# A nanobody against the protein component of ribonuclease P

The nanobody in this study covers two helical stretches and the loop that follows the first of them. This surface mixes hydrophobic side chains with acidic and basic ones. It belongs to the ribonuclease P protein component from Phycisphaerales, possibly a single domain of the full protein.

Target sequence: MNPSPGTPPESEPRRPTYRPKHRLIHNAEFSAVYSAKLKKPAGPIVVFALPNALGHPRLGLSVGRRVGNAVKRNAIKRRLRDAFRLIAADWPAGQTGLDLVIVVRPHDTRPASAYMGLMESAIGRIQATIDKQRQDAGP

Starting nanobody: QVQLVESGGALVQPGGSLRLSCAASGFTVSTNWMRWYRQAPGKEREWVAGMFPRRGYTSYEDSVKGRFTISRDDARNTVYLQMNSLKPEDTAVYYCNVSRGRLYWGQGTQVTVSS

This is the structural model for those sequences.
């Protein structure tokens, strides 16, 4: 998907249009997360992670065509983003930030509260792996 | 300064129960991601349970689900691990943990489940 209309005129500053600071956007960001080889499955999702220096999490989603039609895929994406927003809002000060990519396997759509539990379980196990790596690196 | 002090570890028979406490100072447990870990002799330290800040969503390692419960008392700034249906495999030193720029650990409390 390459937007040709995205070639910007240099005329004047735009009114504030935010990209949420919590989104992974670029292919390089997704690739970096996959290359860290740190992943944990939780039911119909697999959460890939890369520690970051931002002090907060970021999210990318991979919801392939095998998951369902566009309506179903968009419903799942929306509910995952809703769950993630709550996790990001409660991310503790001083906690290592994580770039997260969630790969979704085919399944029946679940409420956002169910996805939140799956994400938190996977993140907890990811953090345990990171803590172990920090133990091995120092006393 | 951040401090974590675990207590409540004991020798118990299989099938028994224990409640561990983690008294925290220098930070507020309700606004931090609180976790329990354990380390058996000769093994790596492993995550057991976690409690997310504020709303307090909980998560558990698969082998303890349904047997262990993490909770907190915000007024006492203390986190608990209720351990039921204890098995010899649960024998370990249990640690409470918080990450605040770096990892902070308590000194641990020994749980021994002996038949």
């Amino acid at each position: 998907m390459n937007p040709s209309p995205g070639t910007p005129p240099e005329s004047e500053p735009r009114r504030p249009t935010y990209r949420p600071k919590h989104r992974l956007i670029h292919n390089a960001e997704f690739s970096a997360v996959y290359s860290a080889k740190l992943k944990k499955p939780a039911g119909p999702i697999v959460v890939f992670a890369l520690p970051n220096a931002l002090g907060h999490p970021r999210l990318g989603l991979s919801v392939g065509r095998r998951v369902g039609n566009a309506v179903k895929r968009n419903a799942i994406k929306r509910r995952l983003r809703d769950a993630f927003r709550l996790i990001a809002a409660d991310w503790p000060a001083g906690q290592t930030g994580l770039d997260l990519v969630i790969v979704v396997r085919p399944h029946d759509t679940r409420p956002a509260s169910a996805y939140m539990g799956l994400m938190e379980s996977a993140i907890g196990r990811i953090q345990a792996t990171i803590d172990k790596q920090r133990q091995d690196a120092g006393p | 300064q951040v401090q974590l002090v675990e207590s409540g570890g004991a020798l118990v028979q299989p099938g028994g129960s224990l409640r561990l406490s983690c008294a925290a100072s220098g930070f507020t447990v309700s606004t931090n991601w609180m976790r329990w870990y354990r380390q058996a002799p000769g093994k790596e330290r492993e995550w057991v349970a976690g409690m997310f800040p504020r709303r307090g969503y909980t998560s558990y390692e698969d082998s303890v689900k349904g047997r262990f419960t993490i909770s907190r008392d915000d007024a006492r700034n203390t986190v608990y691990l209720q351990m039921n249906s204890l098995k010899p495999e649960d024998t370990a030193v249990y640690y409470c943990n918080v990450s605040r720029g770096r990892l902070y650990w308590g000194q641990g409390t020994q749980v021994t489940v002996s038949s």

All structures and outcomes here come from computational prediction of the interface, and none is measured. Numbering runs sequentially along each chain, without an antibody scheme, and "position" always refers to the binder.

At the start, the binder's CDR2 lies against target D90 and E120, CDR1 reaches target W91 and D131, and CDR3 meets the loop at target G94. Each variant is compared with the baseline, the best design so far.

## 1. Positions 35 and 101

R to N at position 35 replaces the salt-bridge partner of target D131. G to M at position 101 alters a residue whose backbone hydrogen-bonds to that of target G94. According to the prediction, the pair makes the binder worse at holding the target. No reliable pose emerges. Asparagine is short and neutral, so losing the salt bridge is a plausible cause.

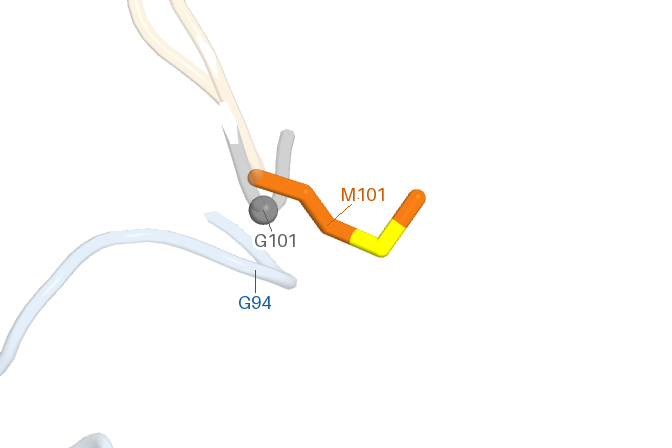
G to M at position 101 beside target G94, with the old side chain gray, the new one orange and target residues blue. Throughout, dashed lines are the polar contacts of just the one model drawn; the text goes by what most predictions agree on, which may be fewer bonds.

## 2. Positions 55 and 103

R to G at position 55 removes a side chain that lies on target L86 and M116 and pairs with D90. L to H at position 103 changes a contact with target D131. Together they impair predicted binding. The placement becomes uncertain, perhaps because glycine supplies neither arginine's charge nor its packing.

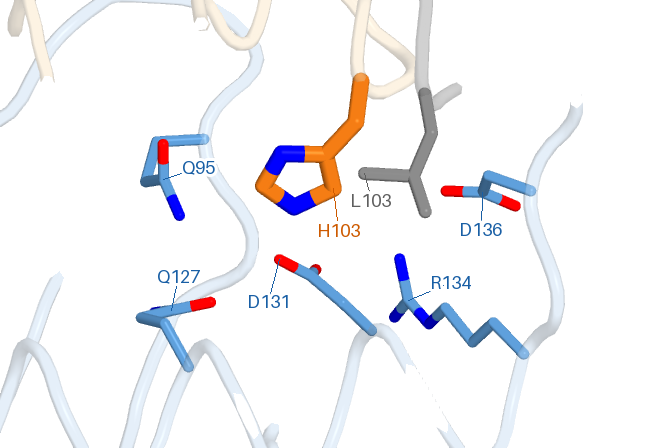
L to H at position 103, with target Q95, Q127, D131, R134 and D136.

## 3. Positions 53, 55 and 101

The mutations are P to W at position 53, R to Y at position 55 and G to T at position 101. The old residues meet target D90 and P92, the L86/D90/M116 patch, and G94, respectively. Predicted affinity falls sharply. There is no dependable pose, but large rings may crowd CDR2 while a charge partner for target D90 is lost.

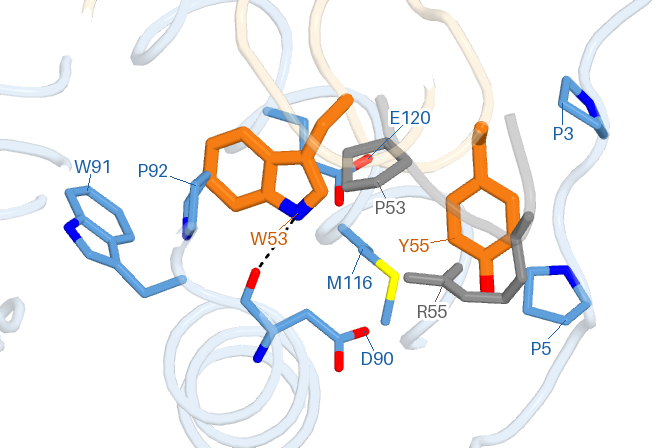
P to W at position 53 and R to Y at position 55, with target residues including D90, W91, P92 and M116.

## 4. Positions 32, 52 and 99

F to Y at position 52 adds a hydroxyl to a ring resting on target I87 and E120. N to Y at position 32 and S to A at position 99 alter faint contacts with target P92 and with Q95 and R134, respectively. This variant likely ranks below the baseline. Its pose is unresolved, and the added bulk may be hard to accommodate.

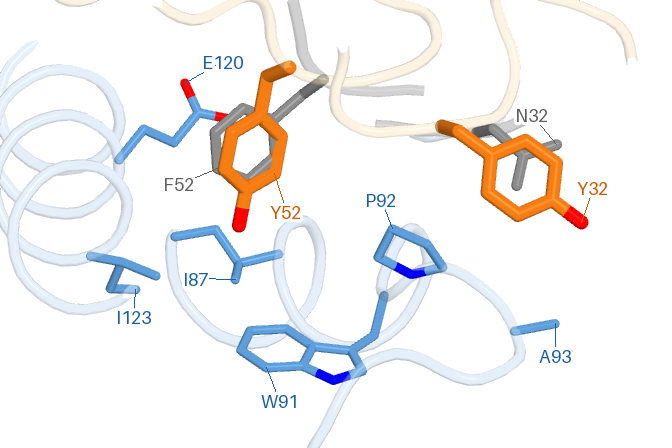
F to Y at position 52 and N to Y at position 32, with target residues including I87, P92 and E120.

## 5. Positions 58, 99 and 101

T to K at position 58 changes a residue with no lasting target contact. It comes with S to A at position 99, near target Q95, and G to R at position 101, bonded to target G94. Compared with the baseline, predicted affinity is essentially unchanged. Binder K58 remains unengaged, A99 only grazes the target, and R101 packs against target G94. Position 101 can apparently accept a side chain, with packing perhaps offsetting the lost backbone bond. The starting design remains the baseline.

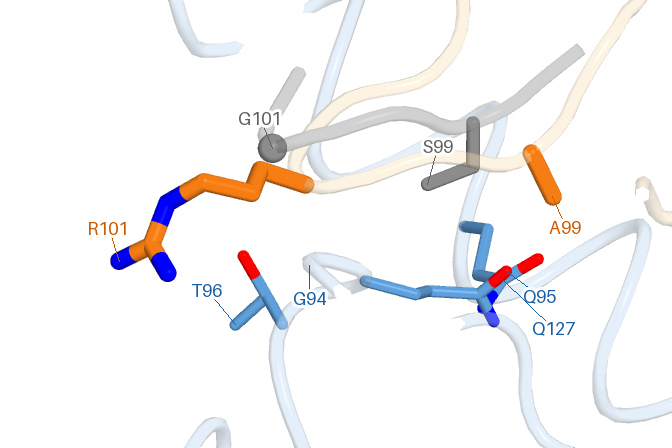
G to R at position 101 and S to A at position 99, with target G94, Q95, T96 and Q127 and the old binder laid onto the new pose.

## 6. Positions 53 and 97

P to E at position 53 replaces a residue packed on target D90 and P92, and N to F at position 97 replaces one that brushes target D131. The prediction makes this binder much worse at holding the target. It finds no convincing pose. Glutamate could repel target D90, and phenylalanine is a poor partner for a carboxylate.

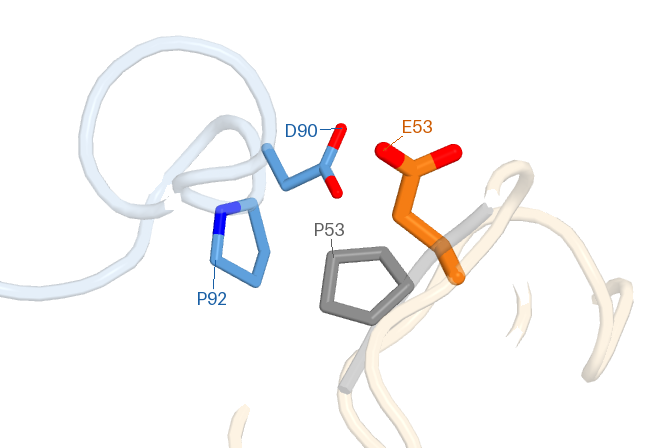
P to E at position 53, with target D90 and P92.

## 7. Positions 99, 101 and 103

CDR3 receives S to R at position 99, G to R at position 101 and L to N at position 103. The old residues skim target Q95 and R134, bond to G94 and pack on D131, respectively. The combination weakens modelled binding and leaves the pose in doubt. Since variant 5 tolerates arginine at position 101, suspicion falls on the other mutations, including a positive charge placed near target R134.

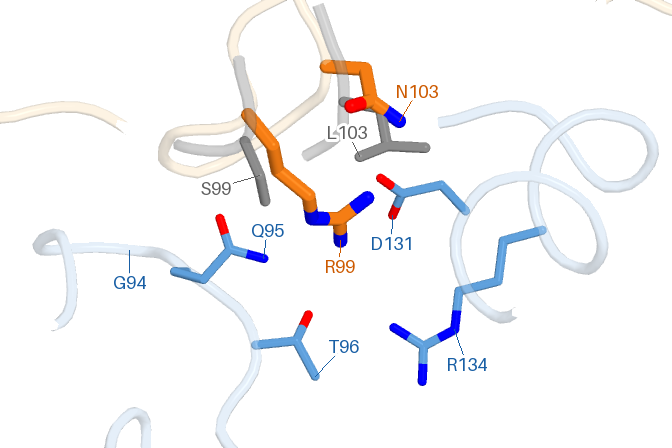
S to R at position 99 and L to N at position 103, with target residues including Q95, D131 and R134.

## 8. Positions 52 and 55

F to H at position 52 changes the ring on target I87 and E120, while R to K at position 55 changes a partner of target D90. Expected affinity falls. No pose is trustworthy enough to show why, although lysine keeps the charge without reproducing arginine's reach and flat hydrogen-bonding group.

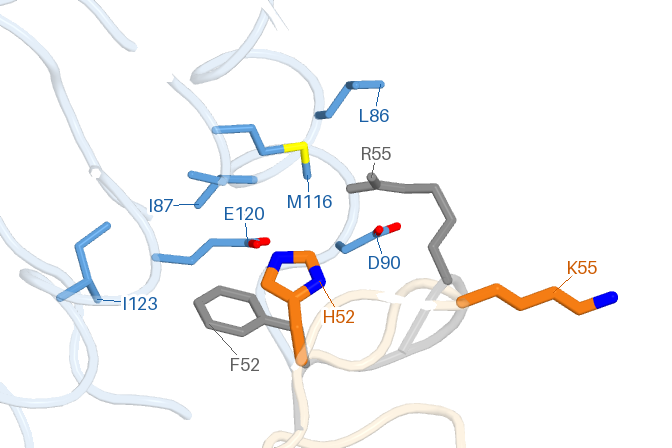
F to H at position 52 and R to K at position 55, with target residues including I87, D90 and E120 and the variant laid onto the earlier pose.

## 9. Positions 52 and 102

F to G at position 52 removes the ring from target I87 and E120. R to T at position 102 changes a residue with no steady contact. This variant likely ranks above the baseline, and it takes over that role.

Binder G52 only grazes target E120, and T102 lightly meets target R134, D136 and A137. Elsewhere, binder R35 and Y37 engage target A128, and binder S59 reaches target S121. Removing the ring may let the surfaces settle together, which fits the poorer variants with tyrosine or histidine here, though neither mutation is tested alone.

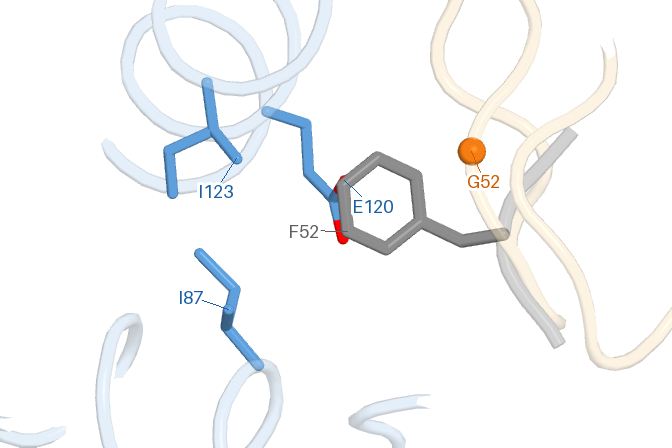
F to G at position 52, with target I87, E120 and I123.

## 10. Positions 54 and 99

R to V at position 54 gives up a salt bridge to target D90. S to F at position 99 enlarges a residue in slight contact with target Q95, D131 and R134. The binder shows a gain in predicted affinity and becomes the baseline. Binder V54 still lies on target D90, while F99 packs against target Q95 and R134. The ring plausibly fills unused space along these long side chains.

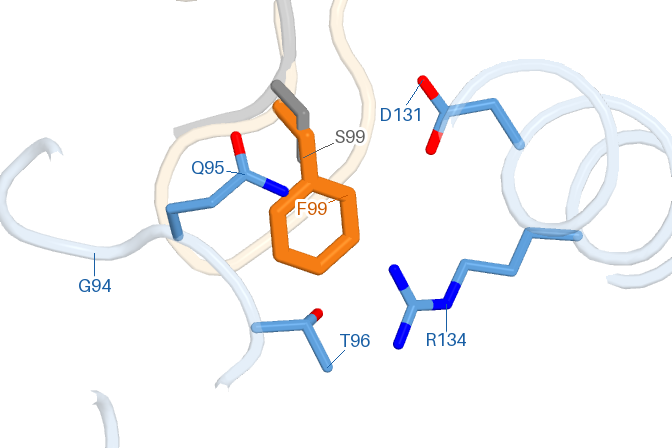
S to F at position 99, with target G94, Q95, T96, D131 and R134.

## 11. Positions 99 and 101

F to S at position 99 takes the ring off target Q95 and R134, and G to M at position 101 alters the backbone partner of target G94. According to the prediction, the binder holds the target far less well. Binder S99 hydrogen-bonds to target D131 and R134, M101 packs on target G94, and L103 reaches target Q135. These contacts apparently cannot replace the ring and the backbone bond, which disappear together.

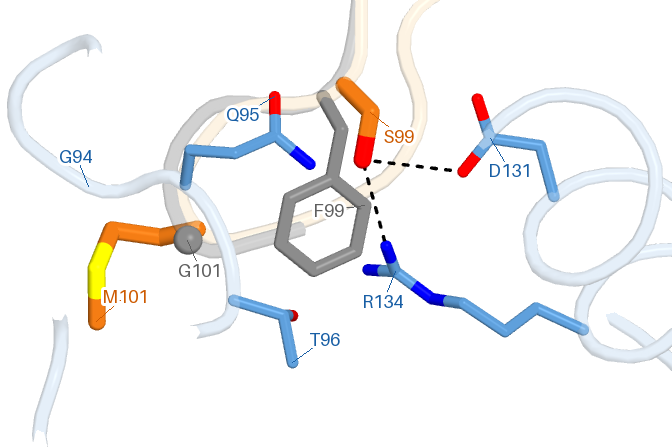
F to S at position 99 and G to M at position 101, with target residues including G94, Q95 and R134.

## 12. Positions 35, 54 and 101

R to N at position 35 removes contacts with target Q127, A128 and D131. V to R at position 54, on target D90, and G to M at position 101, on target G94, accompany it. The set severely impairs predicted binding, and no credible pose results. It repeats both mutations of variant 1, again suggesting that the salt bridge to target D131 matters.

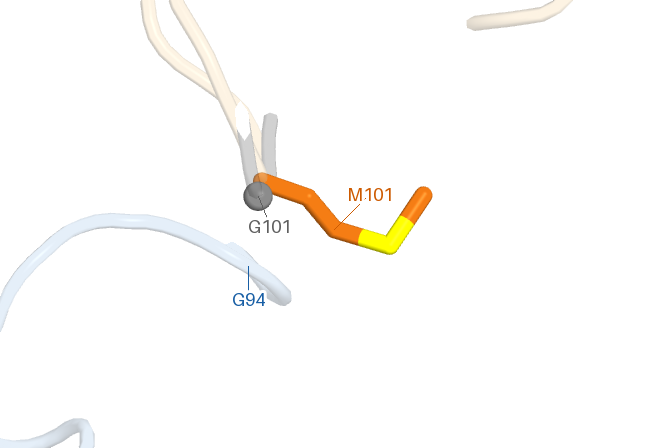
G to M at position 101 beside target G94, with the variant laid onto the earlier pose.

## 13. Positions 32, 53 and 97

The mutations are N to V at position 32, P to M at position 53 and N to H at position 97. The proline packs on target P92, while the asparagines skim target P92 and A93, and D131, respectively. Modelled affinity drops steeply, with no settled pose. Every variant replacing this proline fares much worse, so its rigidity may help shape CDR2.

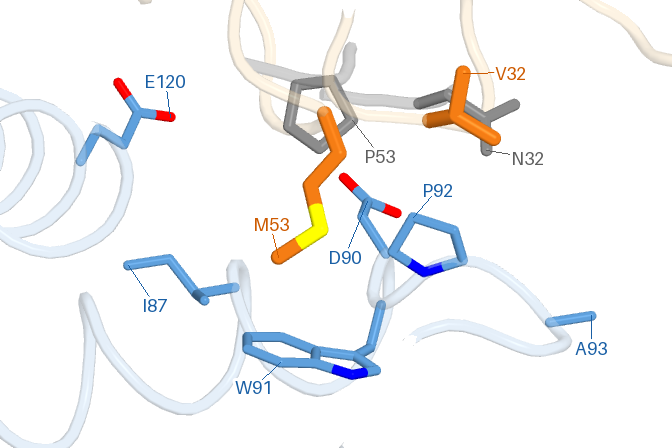
P to M at position 53 and N to V at position 32, with target residues including D90, P92 and A93.

## 14. Positions 31, 54 and 100

V to Y at position 54 changes a contact with target D90. T to V at position 31 and R to W at position 100 alter light contacts along the target loop from P92 to G94. This variant likely ranks far below the baseline. The binder cannot be placed with confidence, and the old contacts do not reveal the cause.

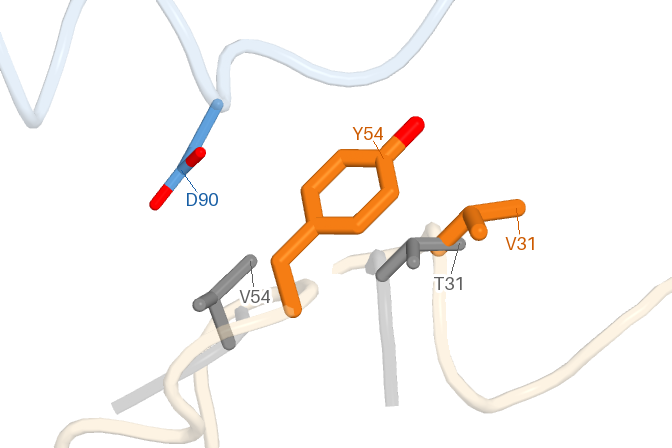
V to Y at position 54 and T to V at position 31, with target D90.

## 15. Positions 57 and 100

Y to A at position 57 removes a ring lying across target M116, G117 and E120. R to Q at position 100 changes a residue that brushes target A93 and G94. The binder shows a loss of predicted affinity. Binder A57 reaches only target E120, while Q100 keeps the same faint contacts. The likelier cause is the uncovered helix surface, where target G117 leaves room for a flat ring.

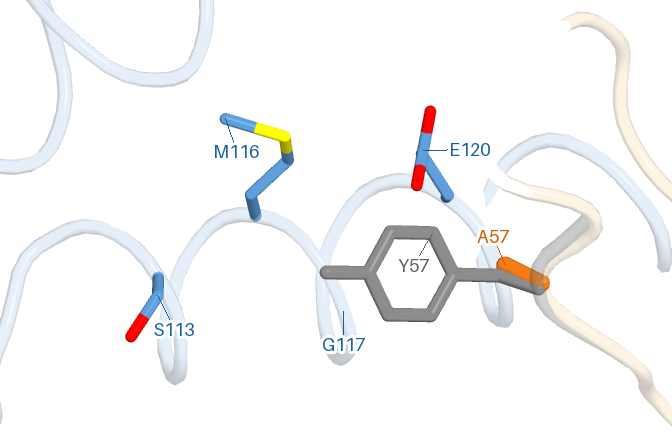
Y to A at position 57, with target S113, M116, G117 and E120.

## 16. Positions 33, 54 and 100

W to Y at position 33 changes the ring packed against target W91, P92, Q95, I123 and G124. It comes with V to R at position 54, on target D90, and R to N at position 100, near target A93 and G94. The prediction makes this binder better at holding the target, and it becomes the baseline.

Binder Y33 keeps most of the packing, reaches target Q127 and hydrogen-bonds to target E120. Binder R54 restores its salt bridge to target D90, and N100 stays peripheral. Binder R35 also gains a hydrogen bond to target Q127. The added polar bonds probably help, but their shares cannot be separated.

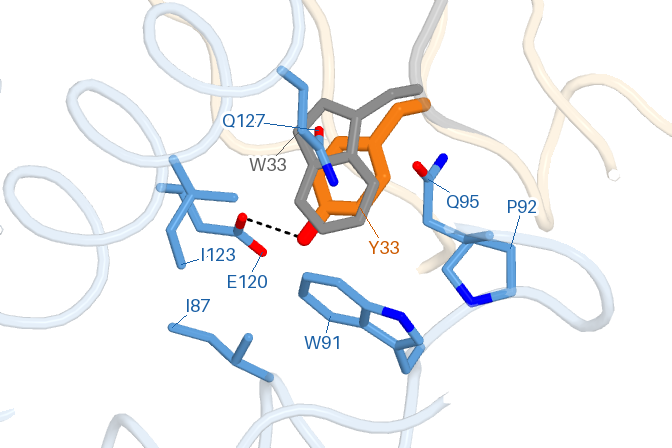
W to Y at position 33, with target residues including W91, E120, I123 and Q127.

## 17. Positions 35 and 103

R to T at position 35 removes the bonds to target Q127 and D131, and L to E at position 103 changes a residue packed on target D131. The pair greatly weakens predicted binding and yields no reliable pose. Target D131 loses a positive partner and may gain a negative neighbour, both of which should be unfavourable.

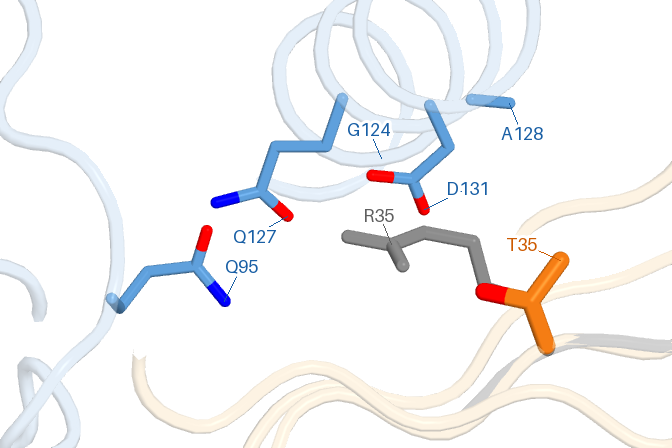
R to T at position 35, with target residues including Q127, A128 and D131 and the variant laid onto the earlier pose.

## 18. Positions 33 and 54

Y to V at position 33 removes the ring between target W91 and I123 and its bond to E120. R to Y at position 54 removes a salt bridge to target D90. Expected affinity falls a long way. The binder is modelled in a different pose, with V33 on target L50 and N52, and Y54 on target A28. Losing both anchors probably leaves too little to hold it at the original site.

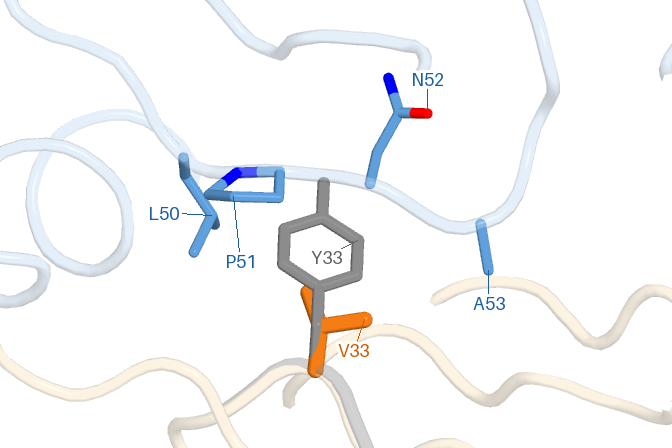
Y to V at position 33, with target L50, P51, N52 and A53 and the old binder laid onto the new pose.

## What this target wants from a binder

The best design is variant 16, which is predicted to bind far better than the start, with a moderately confident interface. It differs from the starting binder by Y33, G52, F99, N100 and T102.

Final nanobody: QVQLVESGGALVQPGGSLRLSCAASGFTVSTNYMRWYRQAPGKEREWVAGMGPRRGYTSYEDSVKGRFTISRDDARNTVYLQMNSLKPEDTAVYYCNVFNGTLYWGQGTQVTVSS

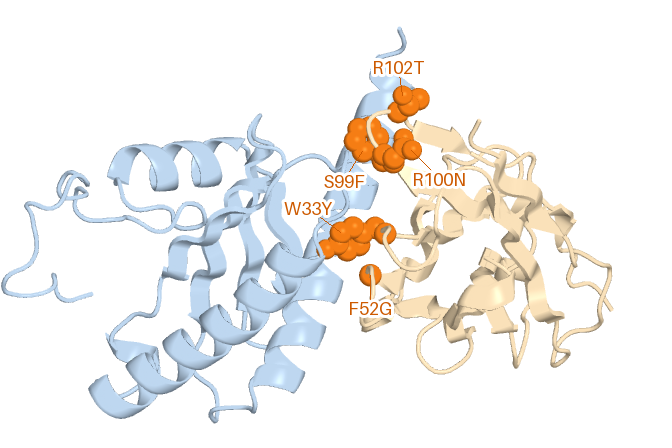
The final complex, with the target pale blue, the binder pale orange and side chains that differ from the start as orange spheres.

The predictions favor arginines facing the target's aspartates: position 35 for D131, and position 55 for D90. Arginine at position 54 also pairs with target D90, although valine is tolerated there. They favor aromatic rings at three sites: tyrosine at position 33 to pack near target W91 and bond to E120, tyrosine at position 57 over target G117, and phenylalanine at position 99 against target Q95 and R134.

The models also favor glycine at position 52, proline at position 53 and leucine at position 103. Glycine at position 101 preserves the backbone bond to target G94. In the framework, binder Y37 and W47 pack on target A128, and binder E44 pairs with target K132.

The predictions argue against acidic residues beside target D90 or D131, rings at positions 52 to 55, and shortened side chains at positions 35 and 57. Because every variant combines mutations, these preferences remain inferences.